The only tryptophan in the binding site sat on one of the many strands that made up this face of the target, a YwqK family antitoxin from Eikenella corrodens, possibly a single domain of the protein. All structures and effects on binding described here came from computational prediction, not from laboratory tests.

The target sequence was: MEKQHARILPPLPAGLPDGKYRWSPGGDRQVVIKNGRPLQLEIFHPNGRVRTRHSYNAQGEIEGWSHGYLSDGTLRLRLLYRNGTVTRLQTYNRAGRLEKDEIIDCAARTRTPVAVRPDGAKP

The starting minibinder, of 65 residues, was: QLSEEDYEEAQEFMDRLFIYGDFDDYDLIEEFFRNPEVAVRLLRRFGKEDLFSSLSLEPSNLEPV

The predicted pose of the binder on its target:
Amino acid sequence: MEKQHARILPPLPAGLPDGKYRWSPGGDRQVVIKNGRPLQLEIFHPNGRVRTRHSYNAQGEIEGWSHGYLSDGTLRLRLLYRNGTVTRLQTYNRAGRLEKDEIIDCAARTRTPVAVRPDGAKP
Amino acid sequence: QLSEEDYEEAQEFMDRLFIYGDFDDYDLIEEFFRNPEVAVRLLRRFGKEDLFSSLSLEPSNLEPV
């Protein structure tokens, strides 16, 4: 088994119809199923707002931007995944502006800052 | 001196912490992704089984929303 992925979803029952599902009894985690496969995972704050949101590719690995929100709904950070491996970290300040933007190369063990403009706009 | 396996385990730990961690402040996540050596040392000190047991989905019922 490869251990370099962010694959942590337990096996899903076969034949699930397209739709949203929650794990019980907690209820703070839900998955969107499309074509029998996970498409999106959301974890919720106790107040019901999204805490983290993640997308999956056809291989079942996390792919694309994963989002991390504070309990007030403010975006705090995003992690860019490619086939289960993080490749970029963006952090936001309380005003909602981009504060840091870093390219991550896990194989090379490097973190490369990307210039962030004073107004927090993305490059 | 950190092995490639150490960094792979640290990466999995950091991903799990981000995805399933029960916190309202992401400063620790940010720190670990910038400094994975800290995560490696935590894994060595506390053990993978202890740290990972709270950072996963437990088998349970899936119910339609």

The binder laid its first two helices across the target's strands and paired a short C-terminal strand with the one bearing the target's Trp23. Each mutant was made from, and compared with, the best design so far, termed the working design.

The I19Y edit replaced a first-helix isoleucine that lay against the target's Ile8, His54 and Ile62 and made a backbone hydrogen bond to Thr52. Predicted binding under I19Y was impaired. The tyrosine met the target's Ile8 and Ile43, its backbone bond moved to Arg51, and the binder's Tyr26 lost hold of the target's Tyr69. The ring was probably too bulky to fit without shifting its neighbors.

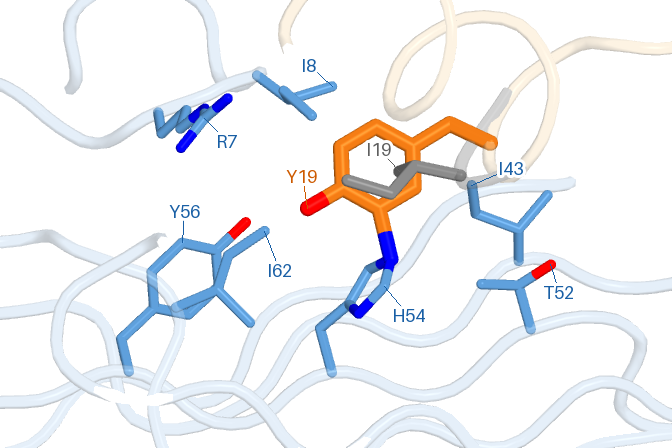
I19Y beside target Ile8, Ile43 and His54, with the old side chain gray, the new one orange and target residues blue. These views use one predicted model apiece and draw its polar contacts as dashes; only those that persist from model to model count as bonds in the text.

D22F altered a loop aspartate that only grazed the target's Arg51. Modelled binding stayed about level. The phenylalanine found the target's Arg29, but the binder's Tyr26 lost contact with Tyr69 and Leu70, so gain and loss may have cancelled. The edit was not kept.

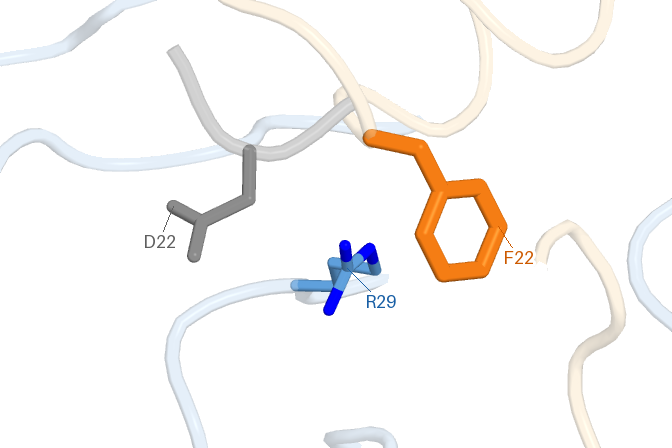
D22F beside target Arg29, with the old binder laid onto the new pose.

I29N changed a second-helix isoleucine in marginal contact with the target's Leu77. The predicted effect on binding was strongly unfavorable, and the mutant could not be docked reliably. So slight a contact hardly explained this; the isoleucine may have supported the binder's own core.

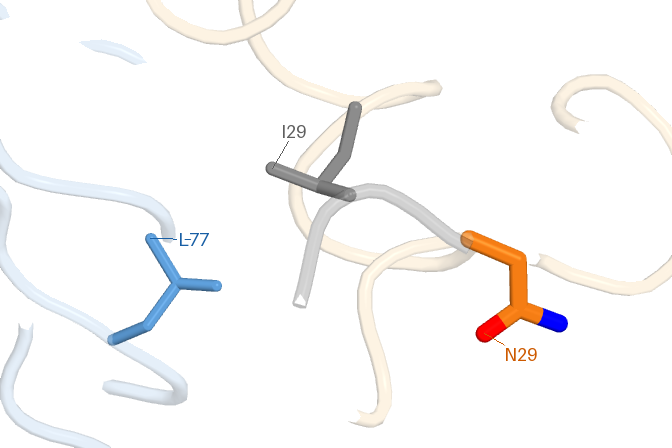
I29N laid onto the earlier pose, near target Leu77.

R34A removed a second-helix arginine that rested on the target's Leu89, formed a salt bridge with Glu102 and lay near the like-charged Lys100. Engineered into the working design, it loosened computed binding. The alanine merely brushed the target's Arg111, suggesting that the packing and salt bridge had outweighed any repulsion.

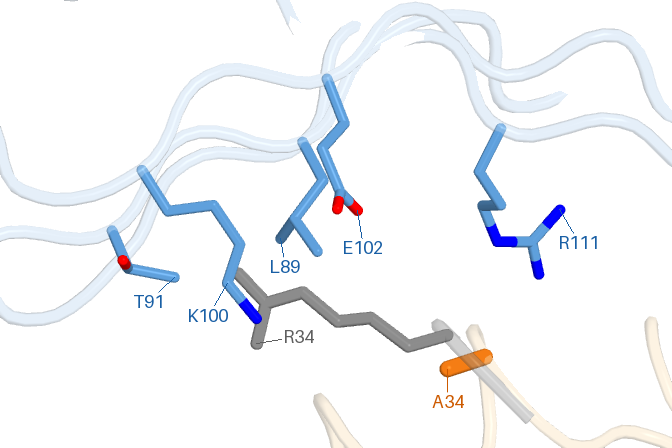
R34A near target Leu89, Lys100, Glu102 and Arg111.

F33V shrank the adjacent phenylalanine, which lay on the target's Leu79 and Val86. Predicted binding improved, and this mutant became the working design. The valine contacted the target's Leu79, Leu89 and Ile104, while the binder's Met14 also reached Leu79. A compact side chain apparently seated better on this aliphatic patch.

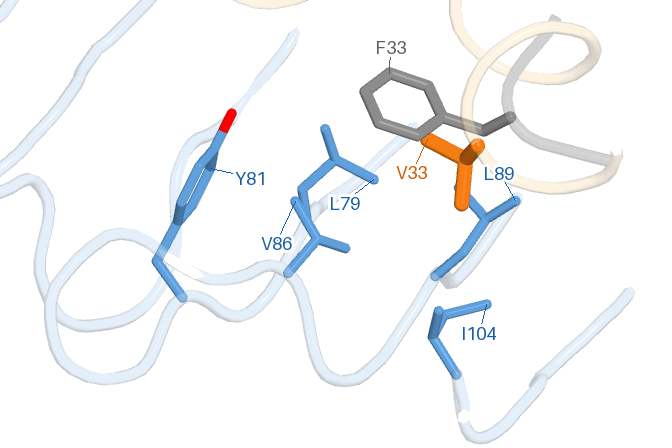
F33V among target Leu79, Val86, Leu89 and Ile104.

P64Y replaced a proline in the binder's strand that leaned on the target's Tyr21. Computed binding stayed put. The tyrosine touched the same residue and evidently added little, so proline was retained.

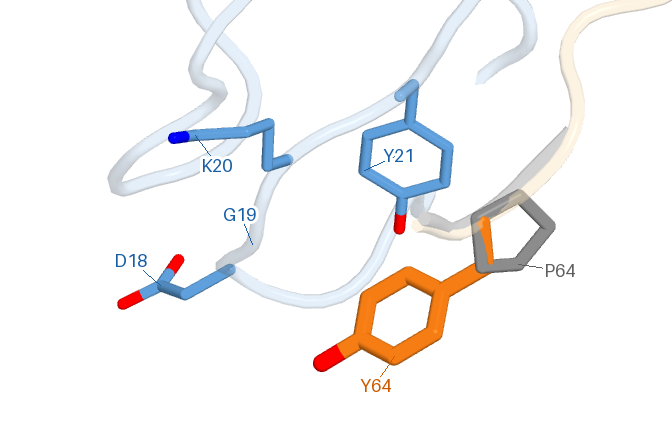
P64Y beside target Lys20 and Tyr21.

F18K exchanged a first-helix phenylalanine enclosed by the target's Thr52, His54, Ser66, His67, Gly68, Leu77 and Leu79. The modelled effect on binding was severely unfavorable. No dependable complex emerged, probably because lysine brought a charge that was costly to bury and could not fill the ring's place.

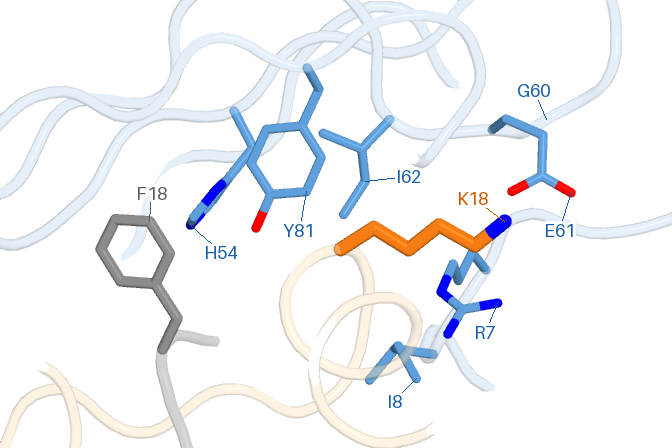
F18K laid onto the earlier pose, with target Ile8, His54, Ile62 and Tyr81.

L62K altered a leucine in the binder's strand that packed against the target's Tyr21, Arg22 and Trp23. Introduced into the working design, it greatly weakened predicted binding. The lysine scarcely reached Trp23, and the binder's Leu57 left the target's Pro10 and Arg29. This aromatic surface seemed to need a nonpolar partner.

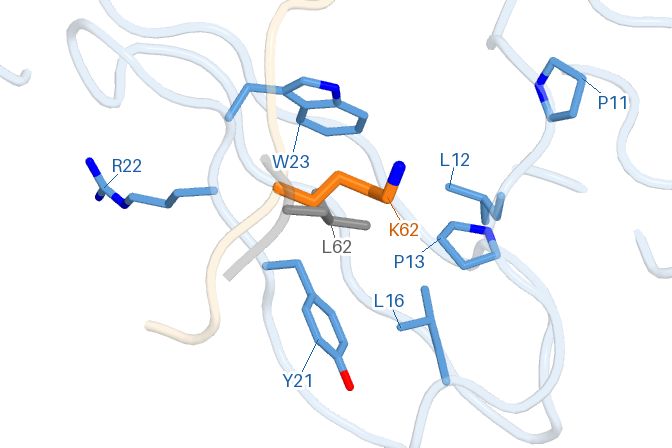
L62K near target Tyr21, Arg22 and Trp23.

D15G, D22E and F23L were made together. In the first helix, the binder's Asp15 had paired with the target's Arg7, touched Ile8 and hydrogen bonded to Tyr81, whereas the binder's Asp22 and Phe23 only skimmed Arg51. Predicted binding was badly impaired. None of the new residues held a steady contact. Losing the polar links of Asp15 and putting flexible glycine in a helix were plausible causes, but no edit was isolated.

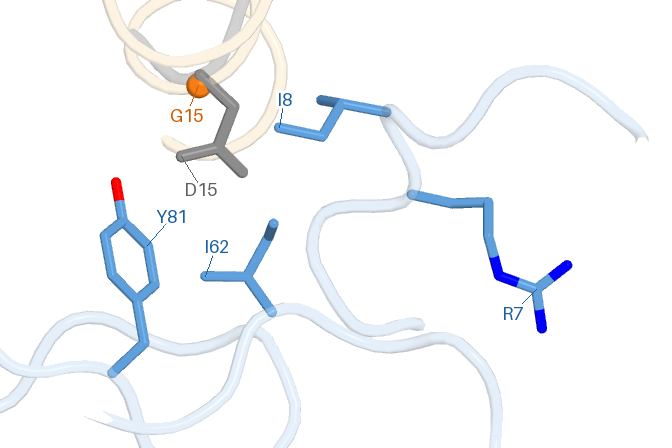
D15G near target Arg7, Ile8 and Tyr81.

D27Q neutralized a second-helix aspartate that formed a salt bridge with the target's Arg76. Modelled binding fell sharply. The glutamine hardly touched Arg76, and the binder's Asp15 lost its bond to the target's Tyr81. The charge pair probably helped hold the helices in place.

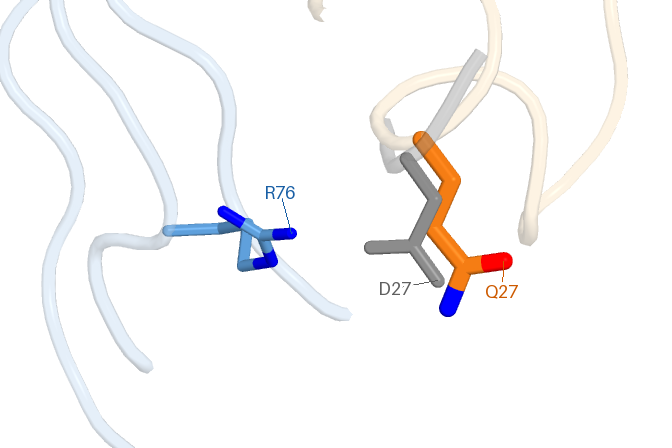
D27Q beside target Arg76.

Y7L, I19T and P59G were combined in one mutant. The binder's Tyr7, in the first helix, had rested on the target's Arg109, its Ile19 on Ile8, Leu41 and His54, and its loop residue Pro59 on nothing consistently. The predicted effect on binding was favorable, and all three edits entered the working design. Leu7 grazed the target's Cys106 and Gly59 remained free. Thr19 packed on the target's Ile8, Ile43 and His54 and hydrogen bonded to His54 and, through its backbone, to Arg51. A small polar residue plausibly suited the spot where tyrosine had fared worse, although its share of the gain was unknown.

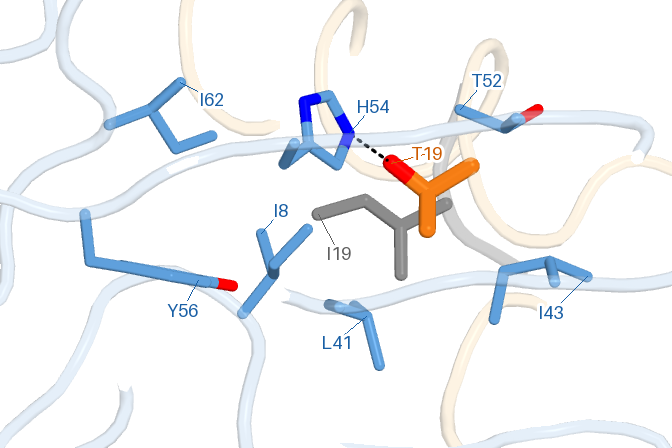
I19T among target Ile8, Leu41, Ile43 and His54.

D25E lengthened a second-helix aspartate that lightly touched the target's Arg76. Built into the working design, it drastically loosened computed binding and left no trustworthy pose. The contacts did not explain this; the short aspartate may have stabilized the start of its helix.

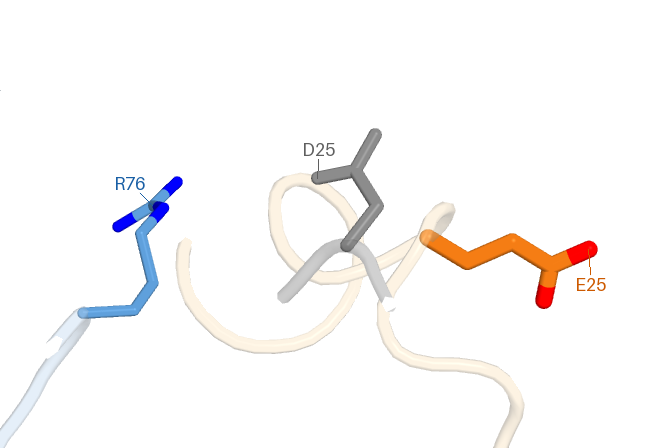
D25E laid onto the earlier pose, near target Arg76.

E63P replaced a glutamate in the binder's strand that was hydrogen bonded, backbone to backbone, with the target's Arg22. Binding under E63P was predicted to be impaired. The proline only brushed the target's Leu16 and Tyr21, and the binder's Asn61 lost its backbone bond to Ser24. Lacking an amide hydrogen, proline likely disrupted the strand pairing.

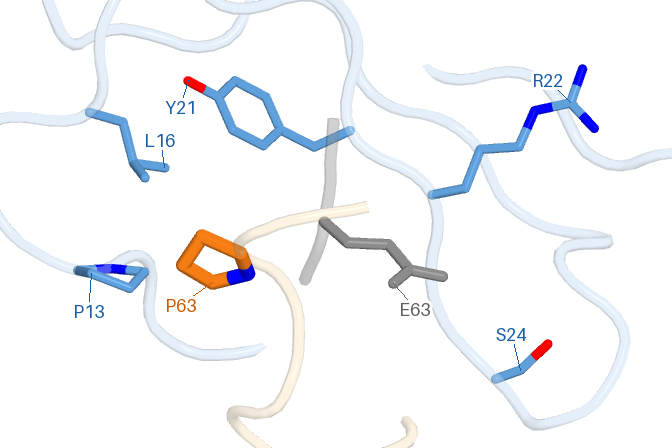
E63P near target Leu16, Tyr21, Arg22 and Ser24.

Y26F removed the hydroxyl from a second-helix tyrosine that bonded to the backbone of the target's Arg51 and Tyr69 and packed on Gly68, Tyr69, Leu70, Arg76 and Leu77. Modelled binding held roughly steady. The phenylalanine kept this packing without the hydrogen bonds, implying that the ring mattered more than the hydroxyl. The working design kept tyrosine.

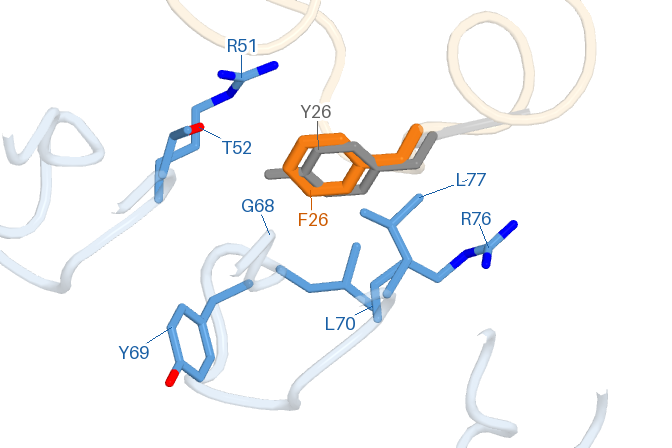
Y26F among target Arg51, Tyr69, Leu70, Arg76 and Leu77.

G59L added a side chain at a loop position with no lasting target contact. The computed effect on binding was unfavorable. The leucine reached the target's Pro10, Leu12, Pro13 and Trp23, but the binder's Asn61 lost its backbone bond to Ser24 and its Leu62 left Arg22. The new packing seemingly pulled the strand out of place.

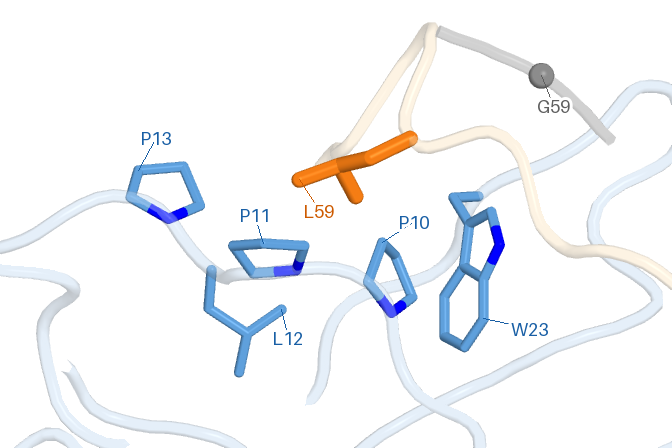
G59L near target Pro10, Leu12, Pro13 and Trp23, with the old binder laid onto the new pose.

F23E changed a second-helix phenylalanine that made only glancing contact with the target's Arg51. Engineered into the working design, it tightened predicted binding and was carried forward. The glutamate lay on the target's His45 and Leu70 and hydrogen bonded to the backbone and side chain of Ser71, taking over from the binder's Asp24. It probably suited this polar edge by accepting bonds that neither phenylalanine nor leucine could.

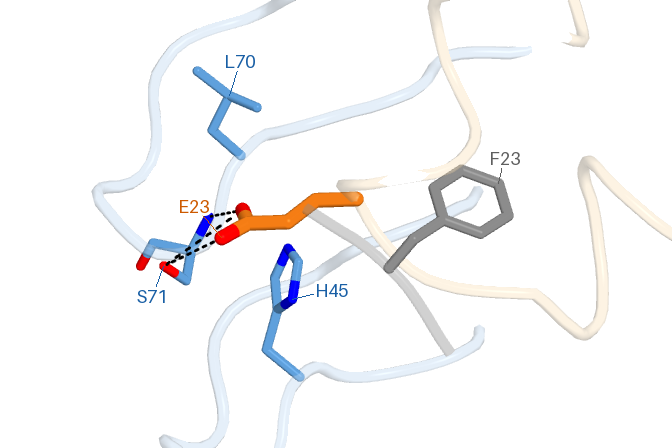
F23E beside target His45, Leu70 and Ser71.

F18R, Y26H and E30D were introduced together. The binder's Phe18 had filled the pocket around the target's His54 and Leu79, its Tyr26 had lain by Leu70 and Leu77, and its Glu30, in the second helix, had paired with Arg76 and touched Leu89. Predicted binding was severely impaired, and no credible complex remained. Burying a charge at position 18 may have sufficed, as with lysine, but the edits could not be separated.

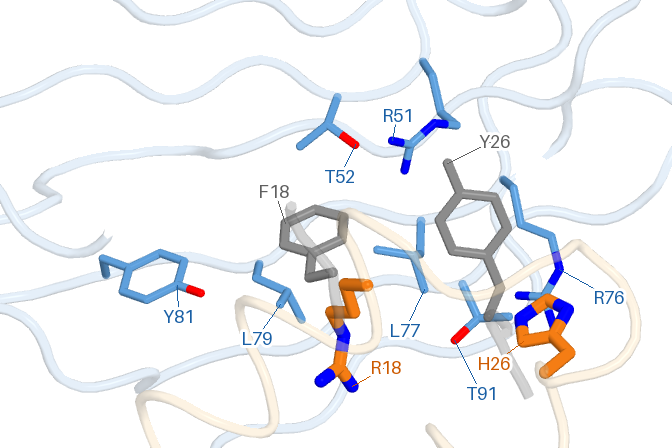
Y26H and F18R laid onto the earlier pose, with target Arg51, Thr52, Arg76, Leu77 and Leu79.

G21E replaced the loop glycine between the first two helices, whose backbone bonded to the target's Arg51. Modelled binding dropped steeply, and the mutant found no reliable placement. The turn may have needed glycine's backbone freedom or lacked room for a side chain.

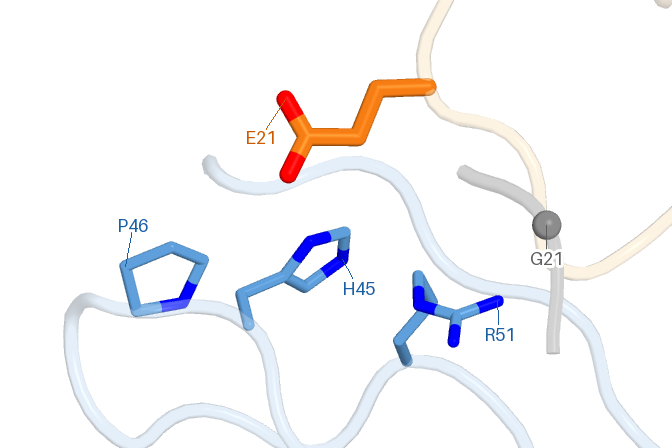
G21E laid onto the earlier pose, near target His45, Pro46 and Arg51.

The best design overall was the F23E mutant, which also carried F33V, Y7L, I19T and P59G. Its interface was modelled with confidence, and its predicted binding far surpassed that of the starting design.

Its sequence was: QLSEEDLEEAQEFMDRLFTYGDEDDYDLIEEFVRNPEVAVRLLRRFGKEDLFSSLSLEGSNLEPV

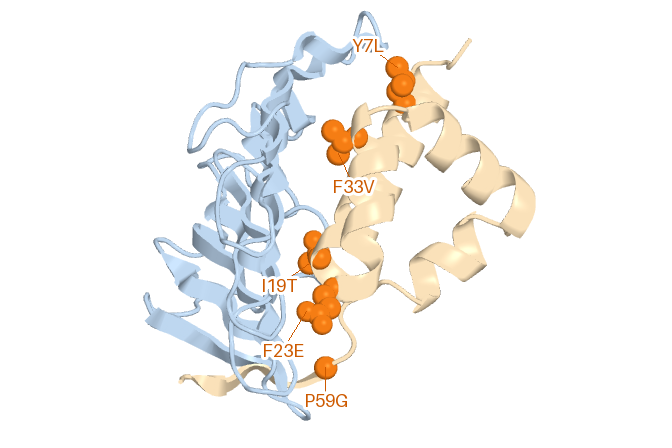
The final complex, with the target pale blue, the binder pale orange and side chains differing from the start as orange spheres.

The predictions favored a binder anchored by two aromatic rings, Phe18 in the pocket by the target's His54 and Leu79, and tyrosine or phenylalanine at position 26 by Leu70 and Leu77. Around these they favored a small residue at 19, glycine at 21 and compact valine at 33. The preferred polar partners were Glu23 for the target's Ser71, Asp27 and probably Glu30 for its Arg76, Arg34 for its Glu102, and perhaps Asp15 for its Tyr81. The binder's strand fared best with nonpolar Leu62 against the target's Trp23 and its backbone pairing intact, while positions 22 and 64 tolerated aromatic replacements. The predictions argued against positive charge at 18 or 62, tyrosine at 19, leucine at 59, proline at 63, and casual changes to Asp25 or Ile29, which mattered despite scarcely touching the target.